The binder covered a mostly helical patch on a LysR-family transcriptional regulator from Enterobacterales, including a loop that presents an arginine and a valine between two helices.

Target sequence: MSKDKAITLESLRVMDAIDRRGSFAAAADELNRVPSALSYTMQKLEEDLDVVLFDRSGHRTKFTNVGRMLLERGRILLEAADKLTSDAEALARGLGATYYDCV

Starting minibinder, 89 residues: MSELEKEVKEIVEKAKKELPSREFEFILGSPDNGYDNLLRYLENADKEMLEKFKKEYEEIKKFYEGKGRKHLAEFTEMIIKLYEKRINQ

Modelled complex:
Amino acid sequence: MSKDKAITLESLRVMDAIDRRGSFAAAADELNRVPSALSYTMQKLEEDLDVVLFDRSGHRTKFTNVGRMLLERGRILLEAADKLTSDAEALARGLGATYYDCV
Amino acid sequence: MSELEKEVKEIVEKAKKELPSREFEFILGSPDNGYDNLLRYLENADKEMLEKFKKEYEEIKKFYEGKGRKHLAEFTEMIIKLYEKRINQ
């Protein structure tokens, strides 16, 4: 039961932003969140899955092997979710007239 | 140094002294630069954003309380009180 709530699109987007921006602080700026909210989201995910996603032993925080795998496969899920959203929006527009700003 | 800057510095220094570096990062979102992160948000946010960020910290506090992490919850509460002061100014 708890595991079906552990991986959310939000958590995957947080992981993606951290990898792209190189730090929790920069990812937080991109996502319009306080930096500790990202830390909390990642700690919650680690605890819910009972895994370690980040190696915090050194000066810089890095993804573990499990964290890298979840990030890489998570990006595929994010792409699928984005496609699903745009397909749903396109079908909804097909039921009615759609105006484009180019006029 | 402003009163806000002094209060933020006191919280960060206390957290650095009392918490392992991993817990310091949990509270302040950075392994080594939590002062700038916390202060920048308190100084630059308008009232709507201050209330949004305060709610984020309140959720974080509840998470730490639910896990029995009293030290982290206490530091989170100190941050919440800074947000309350800024909102009421």

All structures and binding changes here were computed, not measured in the lab. Each round made mutations in the incumbent, the best binder design up to that point.

## Round 1: E56K+E59K

In binder helix 4, E56 formed a salt bridge with target R33 and hydrogen-bonded to the backbone of target V34, while E59 lay against target Y40. The predicted verdict was an impaired binder, and the starting design stayed. The variant could not be placed reliably, plausibly because lysine at 56 turned attraction to the arginine into repulsion.

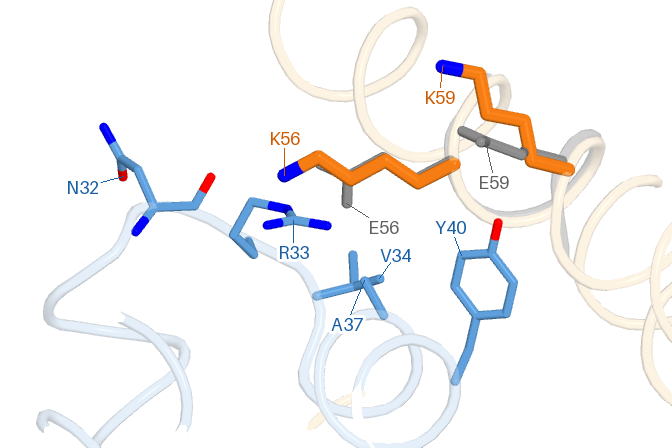
E56K+E59K laid onto the earlier pose, with old side chains gray, new ones orange, and target residues including R33, V34 and Y40 blue. In every panel, a dashed line is a polar contact in that particular model; a bond that most other predictions lack is treated as absent in the text.

## Round 2: N37V+F53Y

N37 in helix 3 touched target P35, and F53 in helix 4 rested on target R33 and V34. In a word, the prediction was better, and the variant became the incumbent. V37 kept the proline contact, Y53 added target N32, and binder Y41 settled against target R33. Fuller coverage of the loop probably helped, though neither mutation was tested alone.

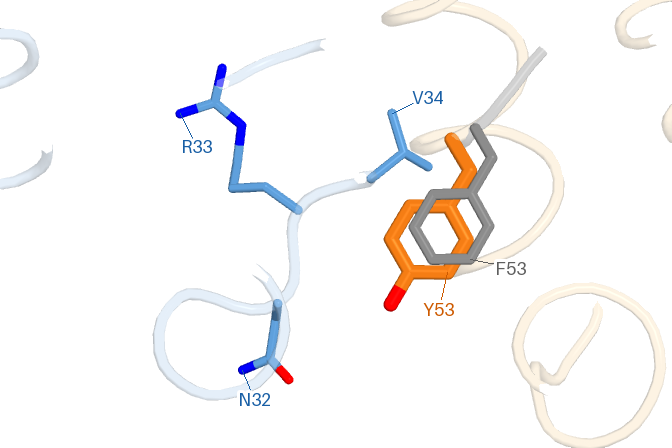
F53Y beside target N32, R33 and V34.

## Round 3: F26D+P31H

F26 in helix 2 leaned on target R56, while P31, in the following loop, had no stable partner. Taking on both mutations improved predicted binding, and both were kept. D26 formed a salt bridge with target R56, hydrogen-bonded to target Q43 and touched target S39, while H31 remained unengaged. A carboxylate likely suited these polar neighbours better than a phenyl ring.

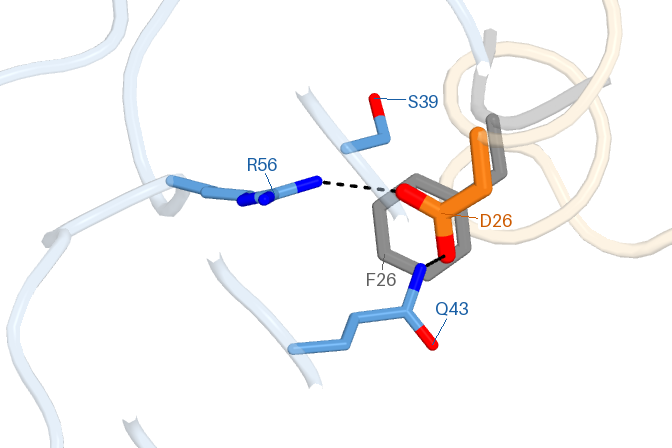
F26D with target S39, Q43 and R56.

## Round 4: V37D+Y41A

V37 touched target P35. Y41, also in helix 3, lay across target R33, V34 and P35 and hydrogen-bonded to that arginine's backbone. The pair made for a far worse predicted binder and was dropped. Neither new residue held a contact, suggesting that helix 3 had lost its grip on the loop.

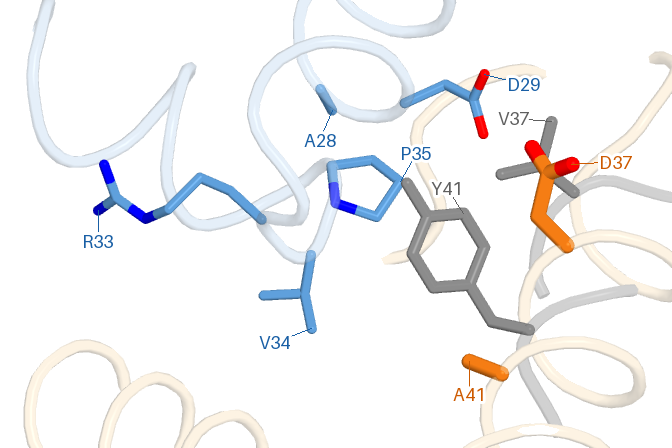
V37D+Y41A near target D29, R33, V34 and P35.

## Round 5: H31R+Y53E

H31 had no lasting contact, and Y53 sat on target R33 and V34. The computed verdict was an improved binder, which became the incumbent. R31 hydrogen-bonded to target T61 and the backbones of target R56, G58 and H59, and binder R22 and E25 also gained contacts. This network probably outweighed the reduced packing of E53, which retained only target V34.

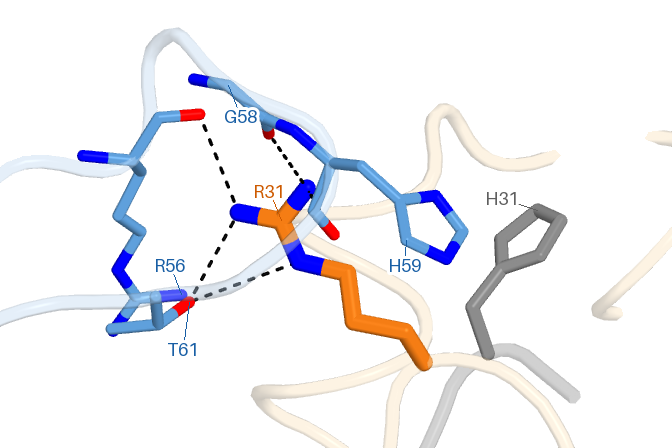
H31R with target R56, G58, H59 and T61.

## Round 6: E56D+I60M

E56 engaged target R33 and V34, and I60, a turn along helix 4, nestled against target S36, A37 and Y40. The prediction, in short, was much worse, and the incumbent stood. D56 kept the salt bridge but lost the backbone bond to target V34, while M60 lost target A37. Reach and shape apparently mattered here, beyond charge alone.

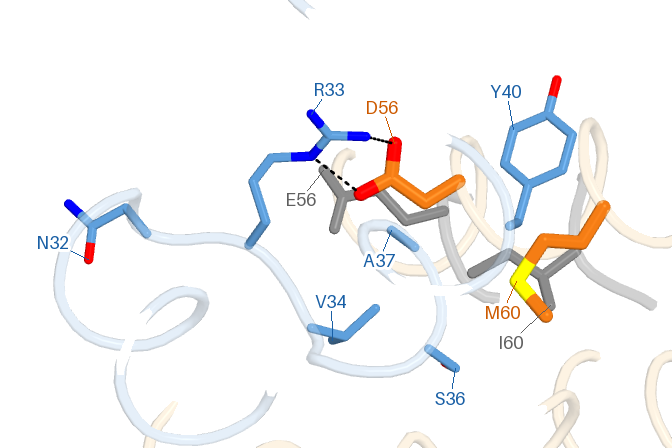
E56D+I60M facing target R33, V34, S36, A37 and Y40.

## Round 7: R31P+Y41A

R31 bonded to the target loop from R56 to T61. Y41 covered target R33 to P35 and bonded to the backbones of target D29 and R33. The result was a large loss of predicted binding, so neither mutation was kept. P31 only grazed target H59 and A41 held nothing, which presumably weakened two separate anchors at once.

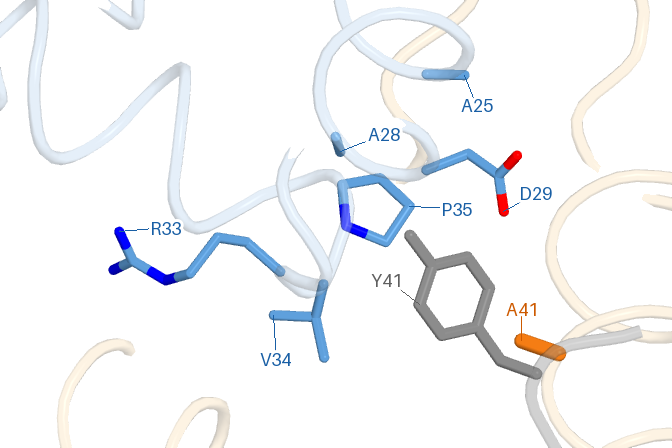
Y41A near target D29, R33, V34 and P35.

## Round 8: R31D+I60N

R31 held target R56, G58, H59 and T61, and I60 contacted target S36, A37 and Y40. These mutations made for a much poorer binder in the prediction and were discarded. No dependable binding arrangement emerged. Likely causes were that aspartate cannot donate arginine's hydrogen bonds and that asparagine replaces nonpolar packing poorly.

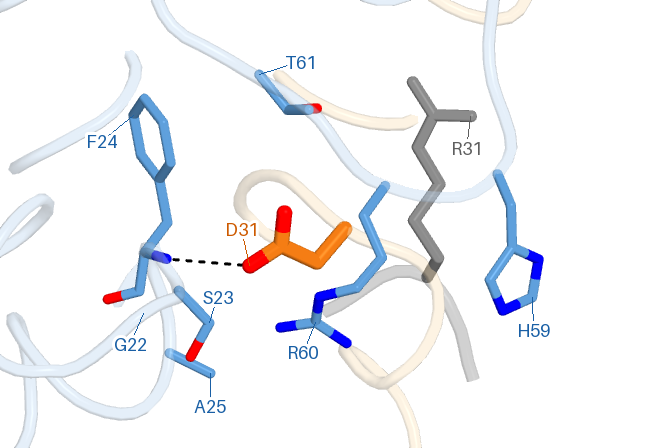
R31D with target F24, A25, H59, R60 and T61.

## Round 9: D32E+E56K

Binder loop residue D32 had no regular contact, whereas E56 paired with target R33 and bonded to target V34. The predicted verdict was a severely impaired binder, leaving the incumbent in place. As in round 1, the variant had no reliable placement, which pointed to the shared charge reversal opposite the arginine.

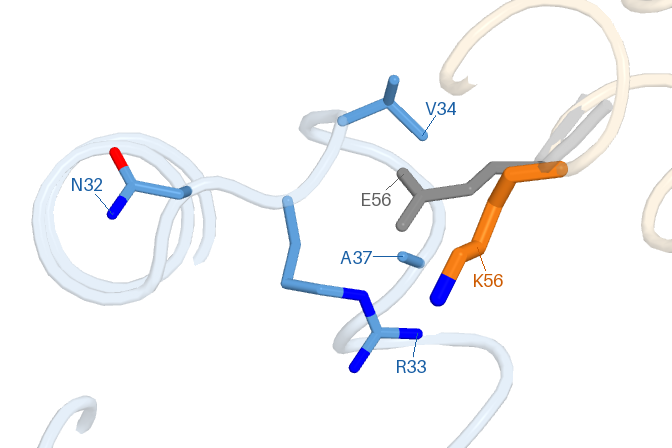
E56K laid onto the earlier pose, beside target N32, R33, V34 and A37.

## Round 10: R31P+E53Y

R31 bonded along the target's R56 to T61 loop, and E53 touched target V34. One word summed up the prediction: worse. The pair was not kept. Y53 regained target R33, but P31, which has no hydrogen-bond donor, made no lasting contact. The added packing seemingly could not repay the lost bonds.

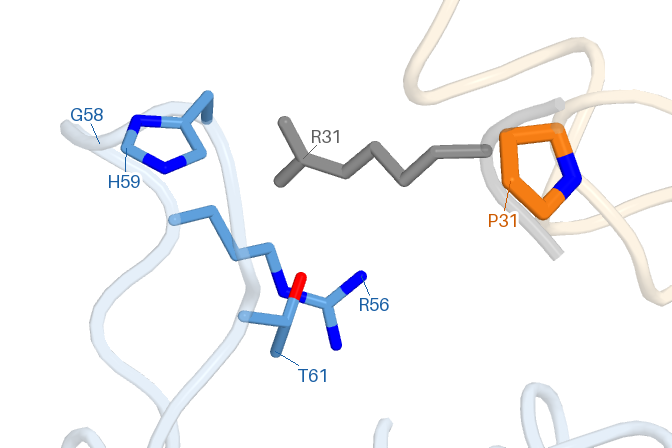
R31P with target R56, G58, H59 and T61.

## Round 11: A15F+E53Y

A15 in helix 1 had no stable target contact, and E53 touched only target V34. Adopting the pair raised predicted binding and gave a new incumbent. Y53 spanned target N32, R33 and V34, this time with binder R31 intact, and binder I27 gained a backbone-to-backbone bond with target S36. Restored aromatic packing was a plausible reason, although F15, still without a target contact, may have contributed indirectly.

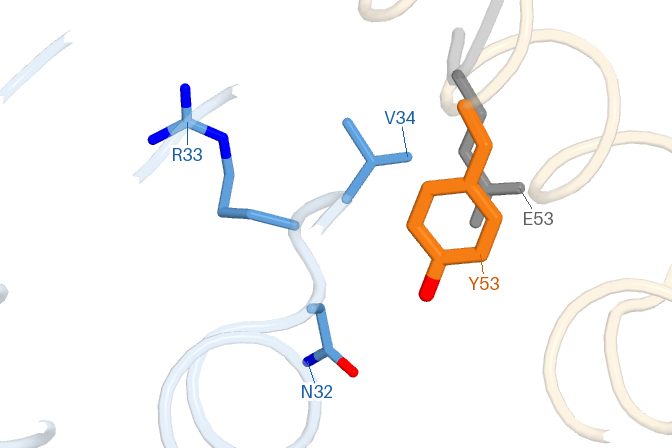
E53Y beside target N32, R33 and V34.

## Round 12: K52R+F63K

In helix 4, K52 bonded to the backbone of target N32 and sat near the like-charged target R33, while F63 lay on target Y40. The mutations made for a worse predicted binder and were set aside. R52 kept the bond and K63 still met the tyrosine, but binder I27 and Y64 lost bonds to target S36 and Q43, respectively. Lysine may have been a poorer partner for the ring.

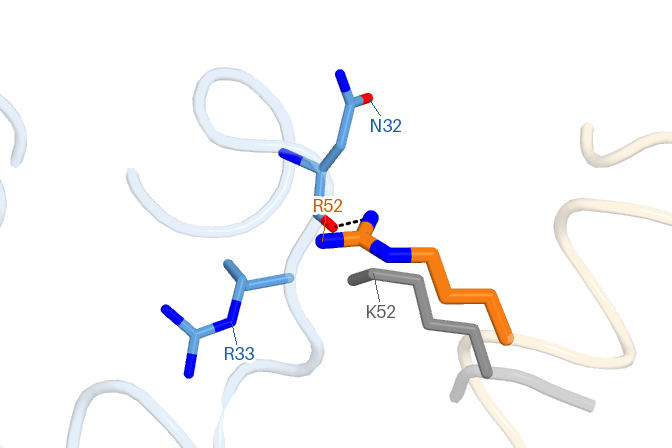
K52R beside target N32 and R33.

## Round 13: E25D+I27V

In helix 2, E25 hydrogen-bonded to target T61, and I27 shared a backbone bond with target S36. The modelled verdict was an impaired binder, so the incumbent remained. D25 lost its contact, perhaps being too short to reach, and the backbone of V27 bonded to the serine in a different way.

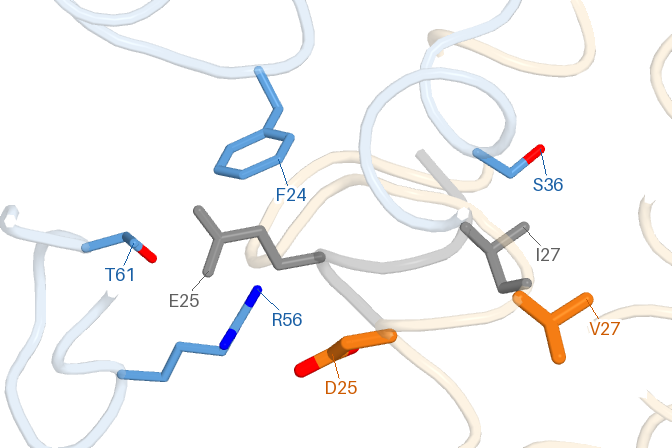
E25D+I27V with target F24, S36, R56 and T61.

## Round 14: V37F+Y53W

V37 now touched target A25, and Y53 covered target N32 to V34. Put briefly, the prediction was far worse, and both mutations were dropped. F37 added target A26 and D29, and W53 added a bond to the backbone of target N32. These gains did not explain the result, though the bulkier rings may have shifted the binder, which lost bonds to target S36 and Q43.

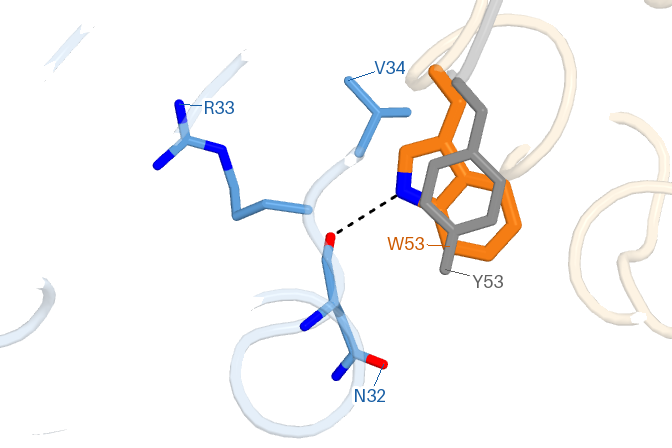
Y53W beside target N32, R33 and V34.

## Round 15: L28F+Y53D

L28 in helix 2 brushed target A25 and P35, and Y53 lay along target N32 to V34. With both mutations, predicted binding fell sharply, and the incumbent stayed. F28 remained marginal, while D53 kept only target V34. Lost ring packing probably contributed, but glutamate at 53 had been tolerated in round 5, so aspartate's shortness or F28's bulk may also have mattered.

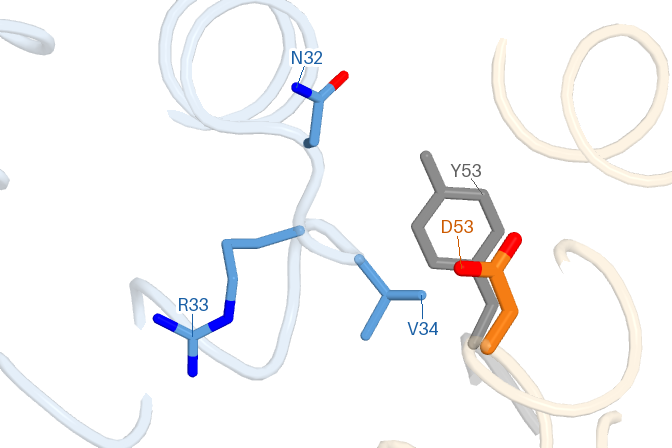
Y53D beside target N32, R33 and V34.

## Round 16: R31S+F63K

R31 bonded to target R56, G58, H59 and T61, and F63 rested on target Y40. The pair made for a weaker predicted binder and was not carried forward. K63 still reached the tyrosine, but S31 merely skimmed target H59. Serine was presumably too short to span the loop.

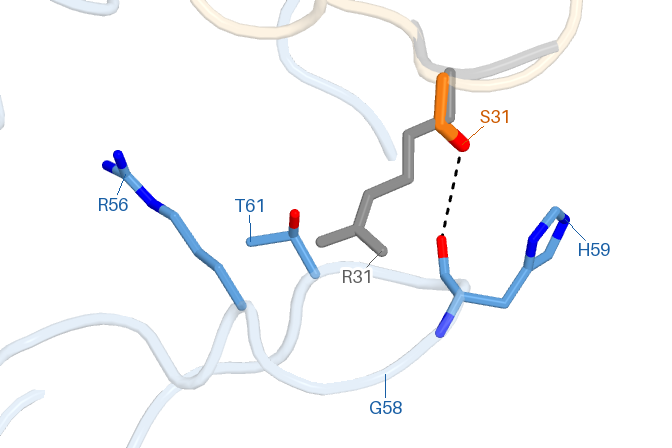
R31S with target R56, G58, H59 and T61.

## Round 17: R31D+F63Q

R31 again held the target's R56 to T61 loop, with F63 on target Y40. The computed verdict was a heavily impaired binder, and it was discarded. Q63 kept the tyrosine contact and added a hydrogen bond, while D31 disengaged and binder E25 lost target T61. The new bond likely counted for little against the lost network.

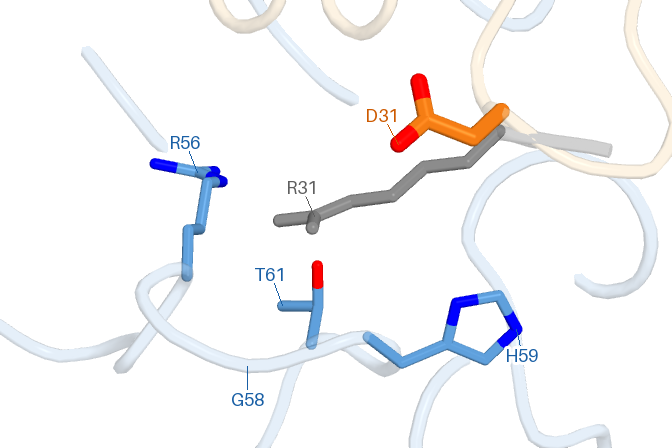
R31D with target R56, G58, H59 and T61.

## Round 18: I27M+Y57L

I27 shared its backbone bond with target S36, and Y57 in helix 4 pressed on target V34. Summed up, the prediction was much worse, and the incumbent held. M27 lost the bond and only grazed target P35 and S36. L57 still touched target V34, but binder E56 no longer packed there, suggesting that the altered shapes had unseated the binder.

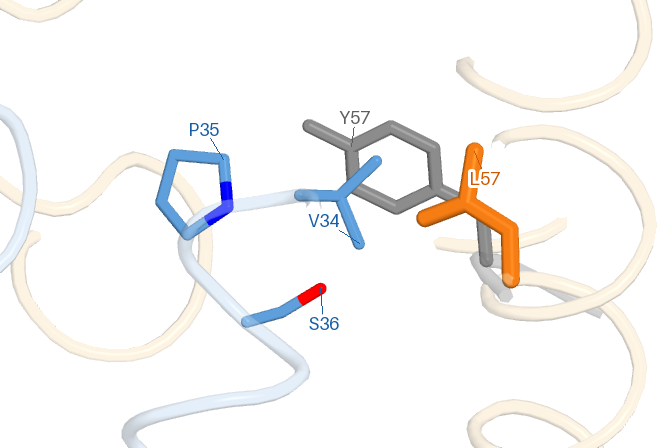
Y57L near target V34, P35 and S36.

## Round 19: I27T+Y41E

I27 bonded to target S36, while Y41 bonded to the backbones of target D29 and R33 and covered target R33 to P35. Taking on the pair brought a large loss of predicted binding, and neither was kept. T27 preserved its bond, but E41 scarcely reached target V34 and P35, making the missing tyrosine the likelier cause.

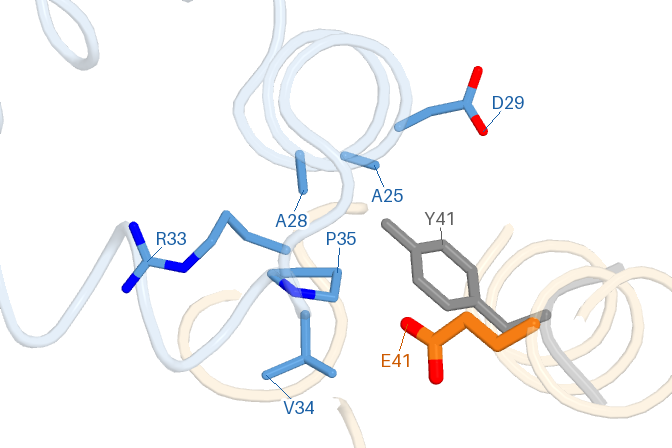
Y41E near target D29, R33, V34 and P35.

## The final design

The round 11 incumbent was the best overall. It carried A15F+F26D+P31R+N37V+F53Y relative to the start and was predicted to bind far better, with a confidently modelled interface.

Final sequence: MSELEKEVKEIVEKFKKELPSREFEDILGSRDNGYDVLLRYLENADKEMLEKYKKEYEEIKKFYEGKGRKHLAEFTEMIIKLYEKRINQ

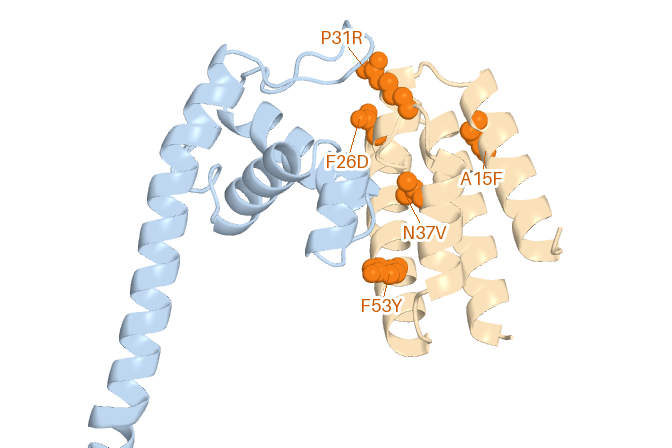
The final complex, with the target pale blue, the binder pale orange, and side chains that differ from the start as orange spheres.

## What the predictions favored

The predictions favored surrounding target N32 to P35 with binder tyrosines at 41, 53 and 57, plus a glutamate at 56 long enough to reach both target R33 and the backbone of target V34. At the target's R56 to T61 loop, they favored binder R31 as a long hydrogen-bond donor, with acidic D26 opposite target R56 and E25 reaching target T61. Binder I27, V37, I60 and F63 completed the fit against the target's helices.

Mutations always came in pairs, so these individual preferences remained inferences. The predictions argued against reversing the charge or shortening the side chain at binder position 56, removing the ring at 41, and replacing R31 with proline, serine or aspartate. They also disfavored pairs that put larger rings at 37 and 53, methionine or asparagine at 60, or a polar side chain at 63, even when new contacts appeared.